# Mutating a minibinder against a TusA family sulfurtransferase

The target was a sulfurtransferase TusA family protein from Sphingosinicellaceae.

Target sequence: MPQAENTHEKQAHRVDARGMRCPLPVLRLRRLAEEVGGGVIELLATDPAARTDVPAFCAQKGWTLESVTEQPDGATLYRVKLG

Starting binder sequence: MRVITLDRDGKTLDIVIRRDSKDSSGFAAIYDDNGREIAFASIRPRSSLSFNENVIYELSELKKRGVLSEDEMRKVRRALQ

In silico complex, binder last:
């Protein structure tokens, strides 16, 4: 775990995939995860298939899907803890 | 869905595999580092073979046509064991 709860908290990383059709939101999530190597990623997506794809991908990777939150603009925010 | 990610000369290649929930059919699509689909294979059921075995069969056909390298196919087989 790169983050200690009582030291410097790294900023949550965000990928905006609104308007993209699956599987692109999941592939964008994967790419950012490789770049940052750990921590939390917030994925914004509008394709309803992401509600199935993101949990399946997290299960494949052993990552934690911490929350799924509807946004005022109709997008869905997926908060994913790597590792 | 299942995603197999491979390194190809410092860039990523993503193989996205989907199984039809109604039967053992499905498809595999290959995406380059820019998210562009560069290959596609329909996965058709074959008696006696599992879905993953059929995926391996169809991806092996793509390898024969130069879409995947032997090393990449070896990694695919390992991921689908």
């Amino acid at each position: 775990m790169p983050q200690a709860e009582n030291t410097h908290e790294k900023q949550a990383h965000r990928v905006d995939a609104r308007g993209m059709r699956c599987p692109l939101p999941v592939l964008r999530l994967r790419r950012l995860a490789e770049e940052v190597g750990g921590g939390v990623i917030e994925l914004l997506a509008t394709d309803p298939a992401a509600r199935t794809d993101v949990p399946a991908f997290c299960a494949q990777k052993g990552w934690t899907l911490e929350s799924v939150t509807e946004q005022p603009d109709g997008a869905t925010l997926y908060r994913v803890k790597l590792g | 869905m299942r995603v197999i990610t491979l390194d190809r000369d410092g860039k990523t290649l993503d193989i996205v595999i989907r199984r039809d929930s109604k039967d053992s059919s499905g498809f595999a699509a290959i995406y380059d580092d820019n998210g562009r689909e560069i290959a596609f294979a329909s996965i058709r059921p074959r008696s006696s073979l599992s879905f993953n075995e059929n995926v391996i069969y169809e991806l092996s056909e793509l390898k024969k046509r130069g879409v995947l390298s032997e090393d990449e196919m070896r990694k695919v087989r390992r991921a689908l064991q």

All structures and changes in binding were predicted by computer, not measured experimentally.

## The strands facing target R30 and D53

The first design, T5->S/D14->R, ranked far worse than the starting binder, which remained the template. Binder T5 had hydrogen-bonded to target R30, and D14 had formed a salt bridge with it. The mutant could not be placed reliably, possibly because arginine turned that attraction into repulsion.

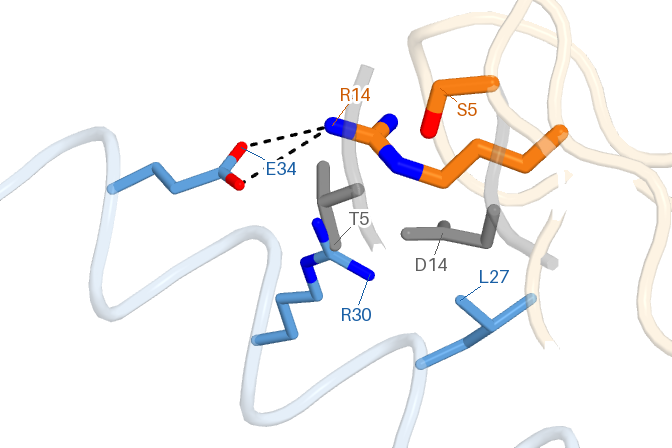
T5->S/D14->R near target L27, R30 and E34, with old side chains gray, new ones orange and target residues blue. These views use one predicted model apiece and draw its polar contacts as dashes; the description keeps to bonds found in a majority of the models.

D32->L/K75->D came out ahead in the prediction and became the template. Binder D32 had only grazed target R31, and neither new residue held a lasting contact. Binder R18 gained packing against target D53, while binder D33 lost its salt bridge to target R31. These shifts did not clearly explain the gain.

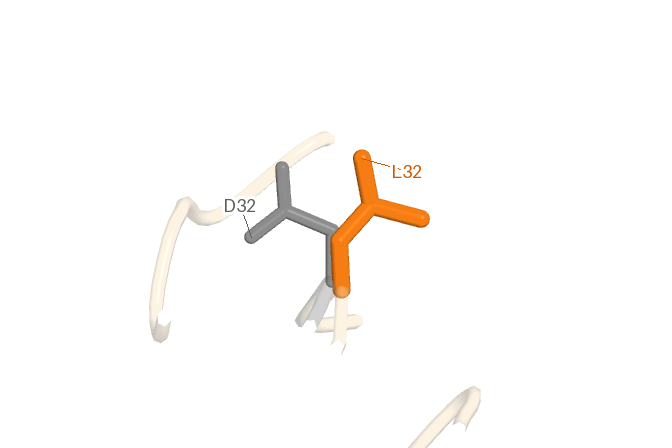
D32->L, with no target residue near enough to draw.

With M1->A/R18->V, predicted binding was sharply reduced. Binder M1 had rested on target P23, V26 and D53, and binder R18 had paired with the charge of that aspartate. No credible complex emerged, perhaps because the shorter side chains gave up both packing and charge.

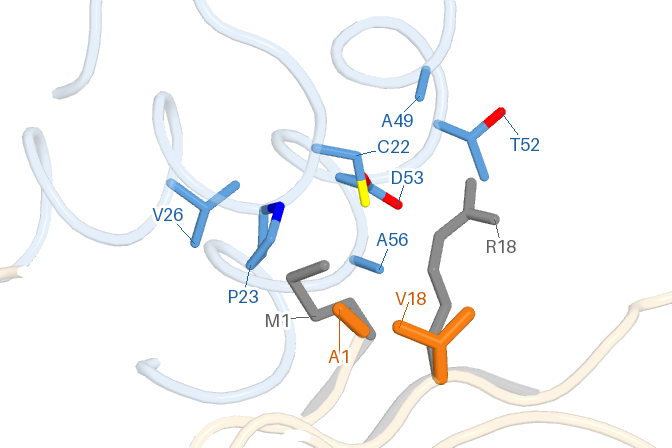
M1->A/R18->V laid onto the template's pose, near target P23, V26 and D53.

M1->F/F27->M ranked worse. Binder F1 kept the methionine's contacts and added target A56 and F57, but binder position 27 lost target C22, and binder R18 stopped packing on target D53. Touching more residues at position 1 evidently did not ensure a better fit.

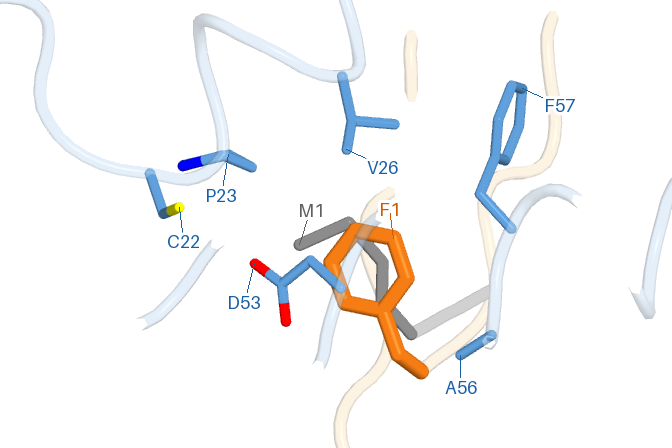
M1->F among target C22, P23, V26, D53, A56 and F57.

## The first strand and the outlying loops

R2->F/D23->S improved predicted binding and was carried forward. Binder position 2 lay against target Q60 before and after, while position 23 made no stable contact. A flat ring may have suited the glutamine better than a flexible, charged chain, although the two mutations were not tested separately.

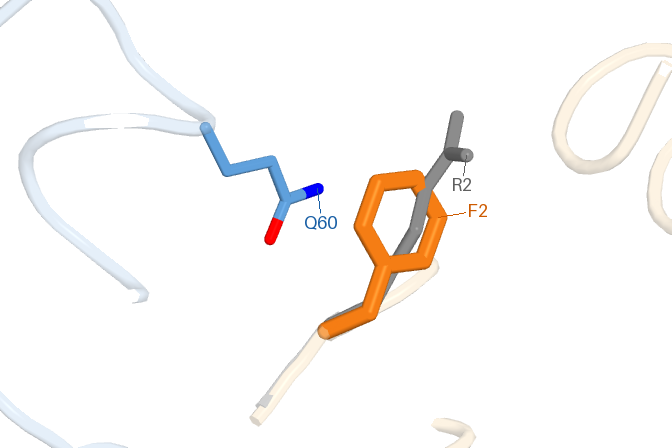
R2->F beside target Q60.

S24->N/E70->A left predicted binding essentially unchanged, and the template was kept. Consistent with this, neither binder position, one in a loop and one in the second helix, engaged the target before or after.

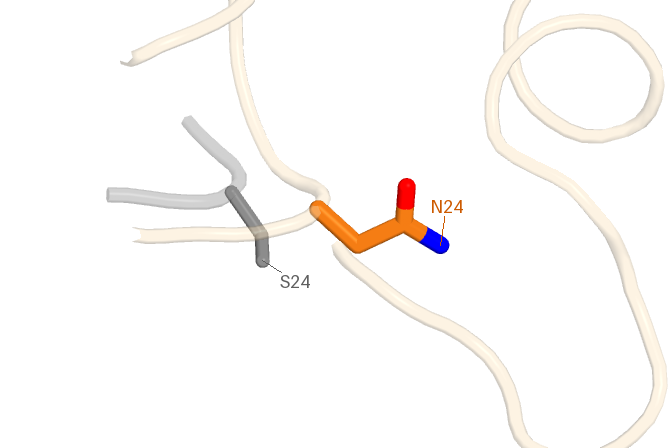
S24->N, with no target residue within drawing range.

F2->L/T5->Q was predicted to destabilize the complex greatly. Binder L2 still met target Q60, and binder Q5 added hydrogen bonds to target R30 and E34. However, binder D14 and V16 lost their packing on target R30 and L27, respectively. The new bonds may have come at the expense of the neighboring strand's fit.

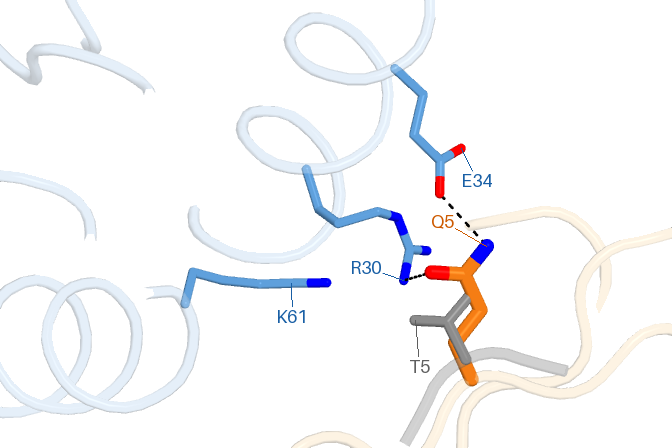
T5->Q near target R30, E34 and K61.

By the model, F2->I/V16->I was less likely to bind. Binder I2 only brushed target Q60, whereas I16 preserved the valine's contacts with target P23 and L27. Binder R18 reached target C22, but binder V3 left target L27. Either the missing ring or the extra bulk at position 16 could have been responsible.

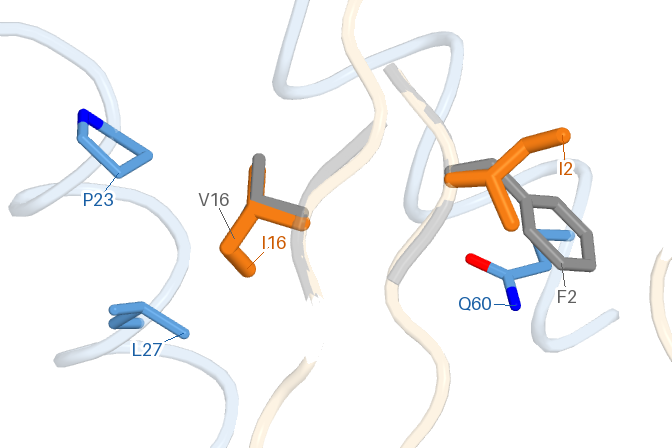
F2->I/V16->I with target P23, L27 and Q60.

## The hydrophobic patch around target P23 and L27

T5->Q/D14->W/Y31->L fell far behind in the prediction and yielded no dependable binding mode. Tryptophan removed the charge that had paired with target R30, and leucine replaced the ring that had covered target P23 and L27. Any of the three mutations could have contributed.

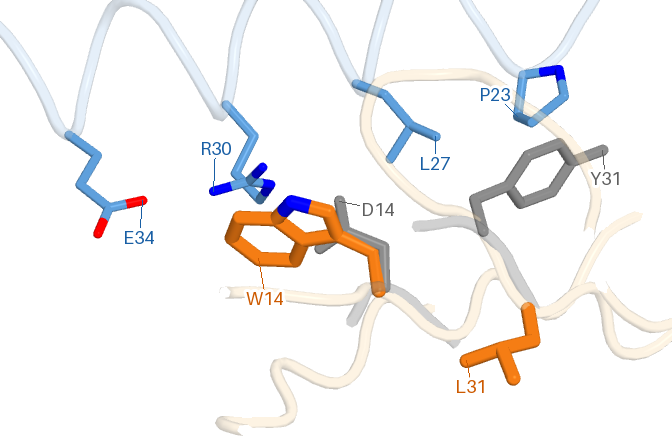
D14->W/Y31->L laid onto the template's pose, beside target P23, L27, R30 and E34.

T12->S/Y31->W ranked far worse. Binder position 12 remained at the fringe of target R30 and E34, but binder W31 lost the tyrosine's hold on target P23 and L27, which binder L32 now touched. Binder D14 also lost packing on target R30, while binder R18 gained target C22. The rearrangement suggested that the larger ring did not fit.

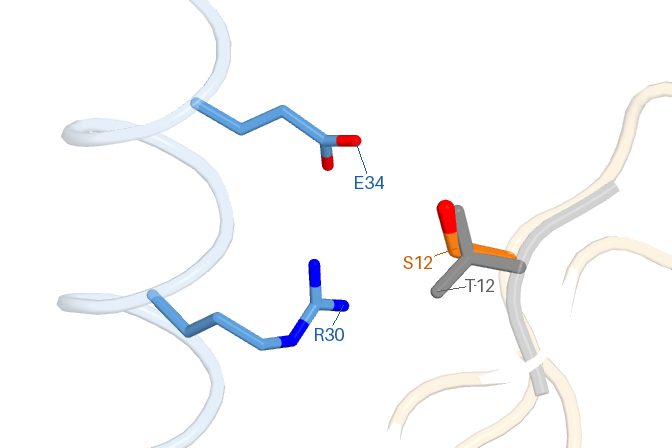
T12->S near target R30 and E34.

Predicted binding dropped steeply with M1->W/V3->I. Binder V3 had nestled against target L27 and F57, and binder M1 against target P23, V26 and D53. The model found no convincing placement for the mutant. Both replacements were hydrophobic, so size or shape was the likelier problem.

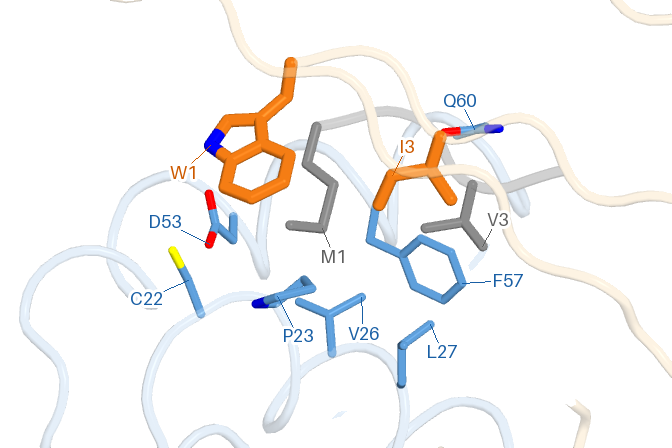
M1->W/V3->I near target P23, V26, L27, D53 and F57.

D14->N/F27->Y/Y31->F was much less likely to bind, by the model. These conservative mutations neutralized the partner of target R30, added a hydroxyl near target C22 and removed one from the ring on target P23 and L27. The complex was too uncertain to show which mattered.

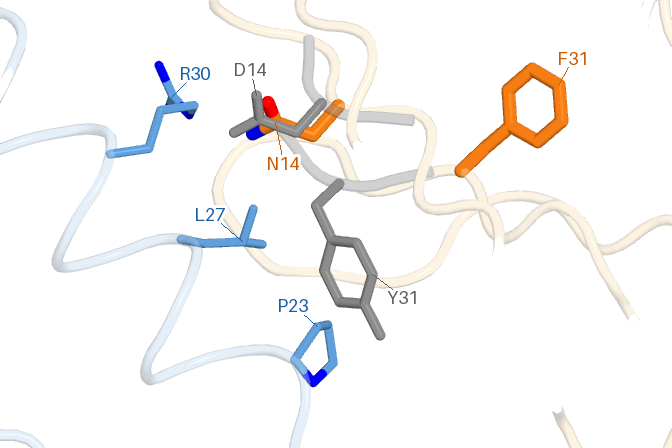
D14->N/Y31->F with target P23, L27 and R30.

V3->L/G35->T came out far behind in the prediction. Binder L3 retained the valine's contacts and added target R30, while position 35 still skimmed target L24. Binder N34 gained target L27, R28 and R31, but binder M1 and V16 lost target P23 and L27, respectively. Added bulk may have shifted the binder on the patch.

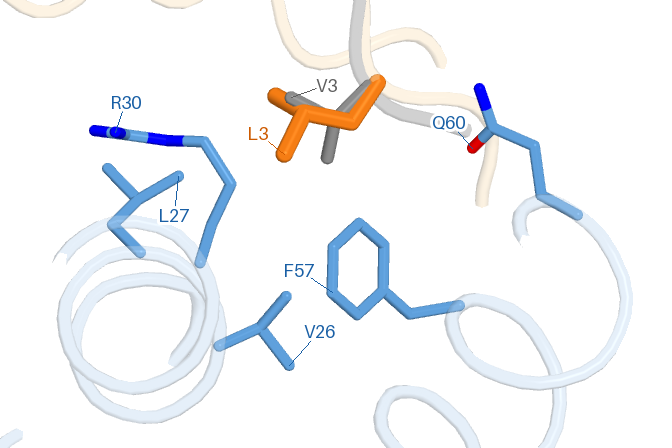
V3->L among target V26, L27, R30, F57 and Q60.

## Around target R30 and Q60

F2->M/D14->N reduced predicted binding. Binder M2 scarcely reached target Q60. Binder N14 stayed on target L27 but offered target R30 a hydrogen bond in place of the salt bridge, which binder D33 now supplied. That substitute apparently did not offset the lost ring, the lost charge, or both.

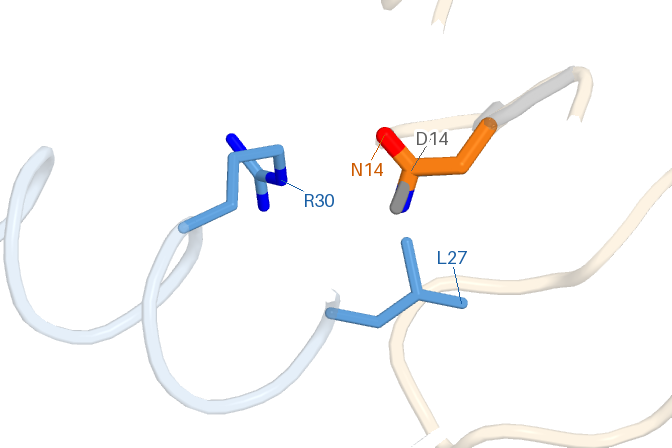
D14->N beside target L27 and R30.

V3->Q/G35->L ranked far worse, with no trustworthy arrangement of the two chains. Glutamine put a polar amide where valine had met hydrophobic target L27 and F57, a plausible mismatch. Replacing the glycine near target L24 may also have strained the binder's loop.

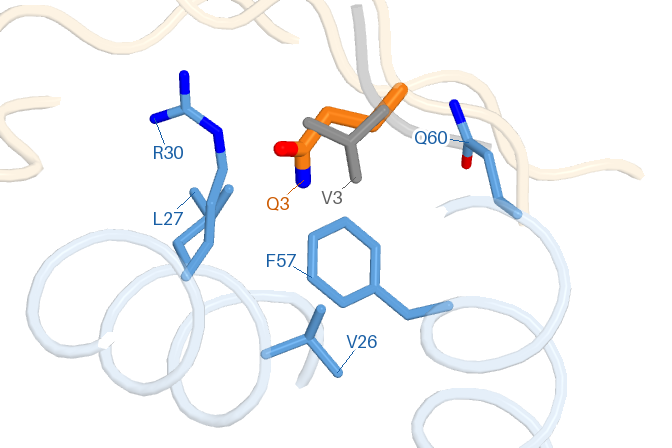
V3->Q near target V26, L27, R30, F57 and Q60.

T12->A/D20->S/N34->D was predicted to stabilize the complex and became the template. Binder T12 had lightly touched target R30 and E34, and A12 grazed only the arginine. Binder positions 20 and 34 made no persistent contact in either form, so the contacts left the gain unexplained.

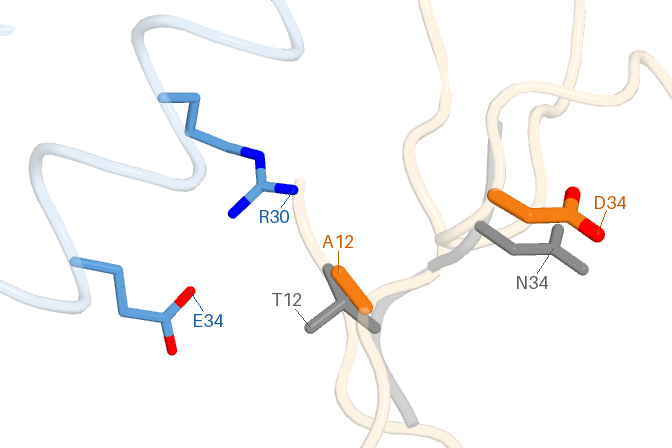
T12->A/N34->D with target R30 and E34.

For M1->S/F2->L/Y31->F, predicted binding was greatly reduced, and the binder's placement was uncertain. Serine probably could not replace methionine's packing on target V26 and D53, but the side chains facing target Q60, P23 and L27 had changed too.

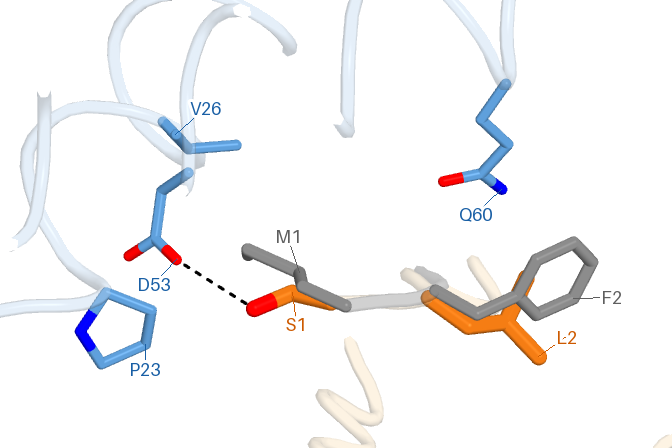
M1->S/F2->L near target P23, V26, D53 and Q60.

D14->N/Y31->K/D33->S ranked far below the template and gave no reliable complex. It removed two acidic groups near target R30 and put a charged lysine where tyrosine had lain on target P23 and L27. Both charge pairing and hydrophobic packing probably suffered.

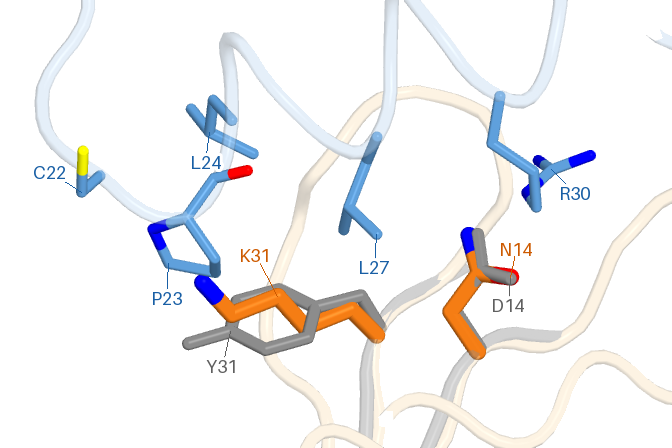
D14->N/Y31->K laid onto the template's pose, near target P23, L24, L27 and R30.

## The interface as a whole

The best design combined R2->F/T12->A/D20->S/D23->S/D32->L/N34->D/K75->D. It ranked far better than the starting binder, and its interface was predicted with confidence.

Final binder sequence: MFVITLDRDGKALDIVIRRSSKSSSGFAAIYLDDGREIAFASIRPRSSLSFNENVIYELSELKKRGVLSEDEMRDVRRALQ

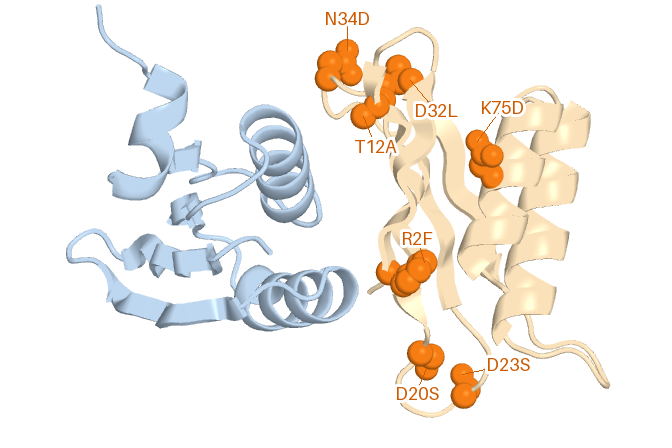
The final complex, with the target pale blue, the binder pale orange and side chains that differ from the start as orange spheres.

The predictions favored a close hydrophobic fit: methionine at binder position 1 against target V26 and D53, a compact valine at 3 against target L27 and F57, and valine at 16 and tyrosine at 31 over target P23 and L27. Target Q60 was met by an aromatic ring at binder position 2 and a backbone hydrogen bond from position 3. Among polar groups, they favored threonine at binder position 5 and aspartate at 14 for target R30, and arginine at 18 for target D53.

Designs that enlarged binder positions 1, 3, 16 or 31, shortened M1, replaced F2, T5 or Y31, or removed the charge of D14 or R18 all ranked worse, although each carried several mutations, so no single cause was isolated. The predicted gains came from designs that kept the central side chains and changed residues at the rim or away from the interface.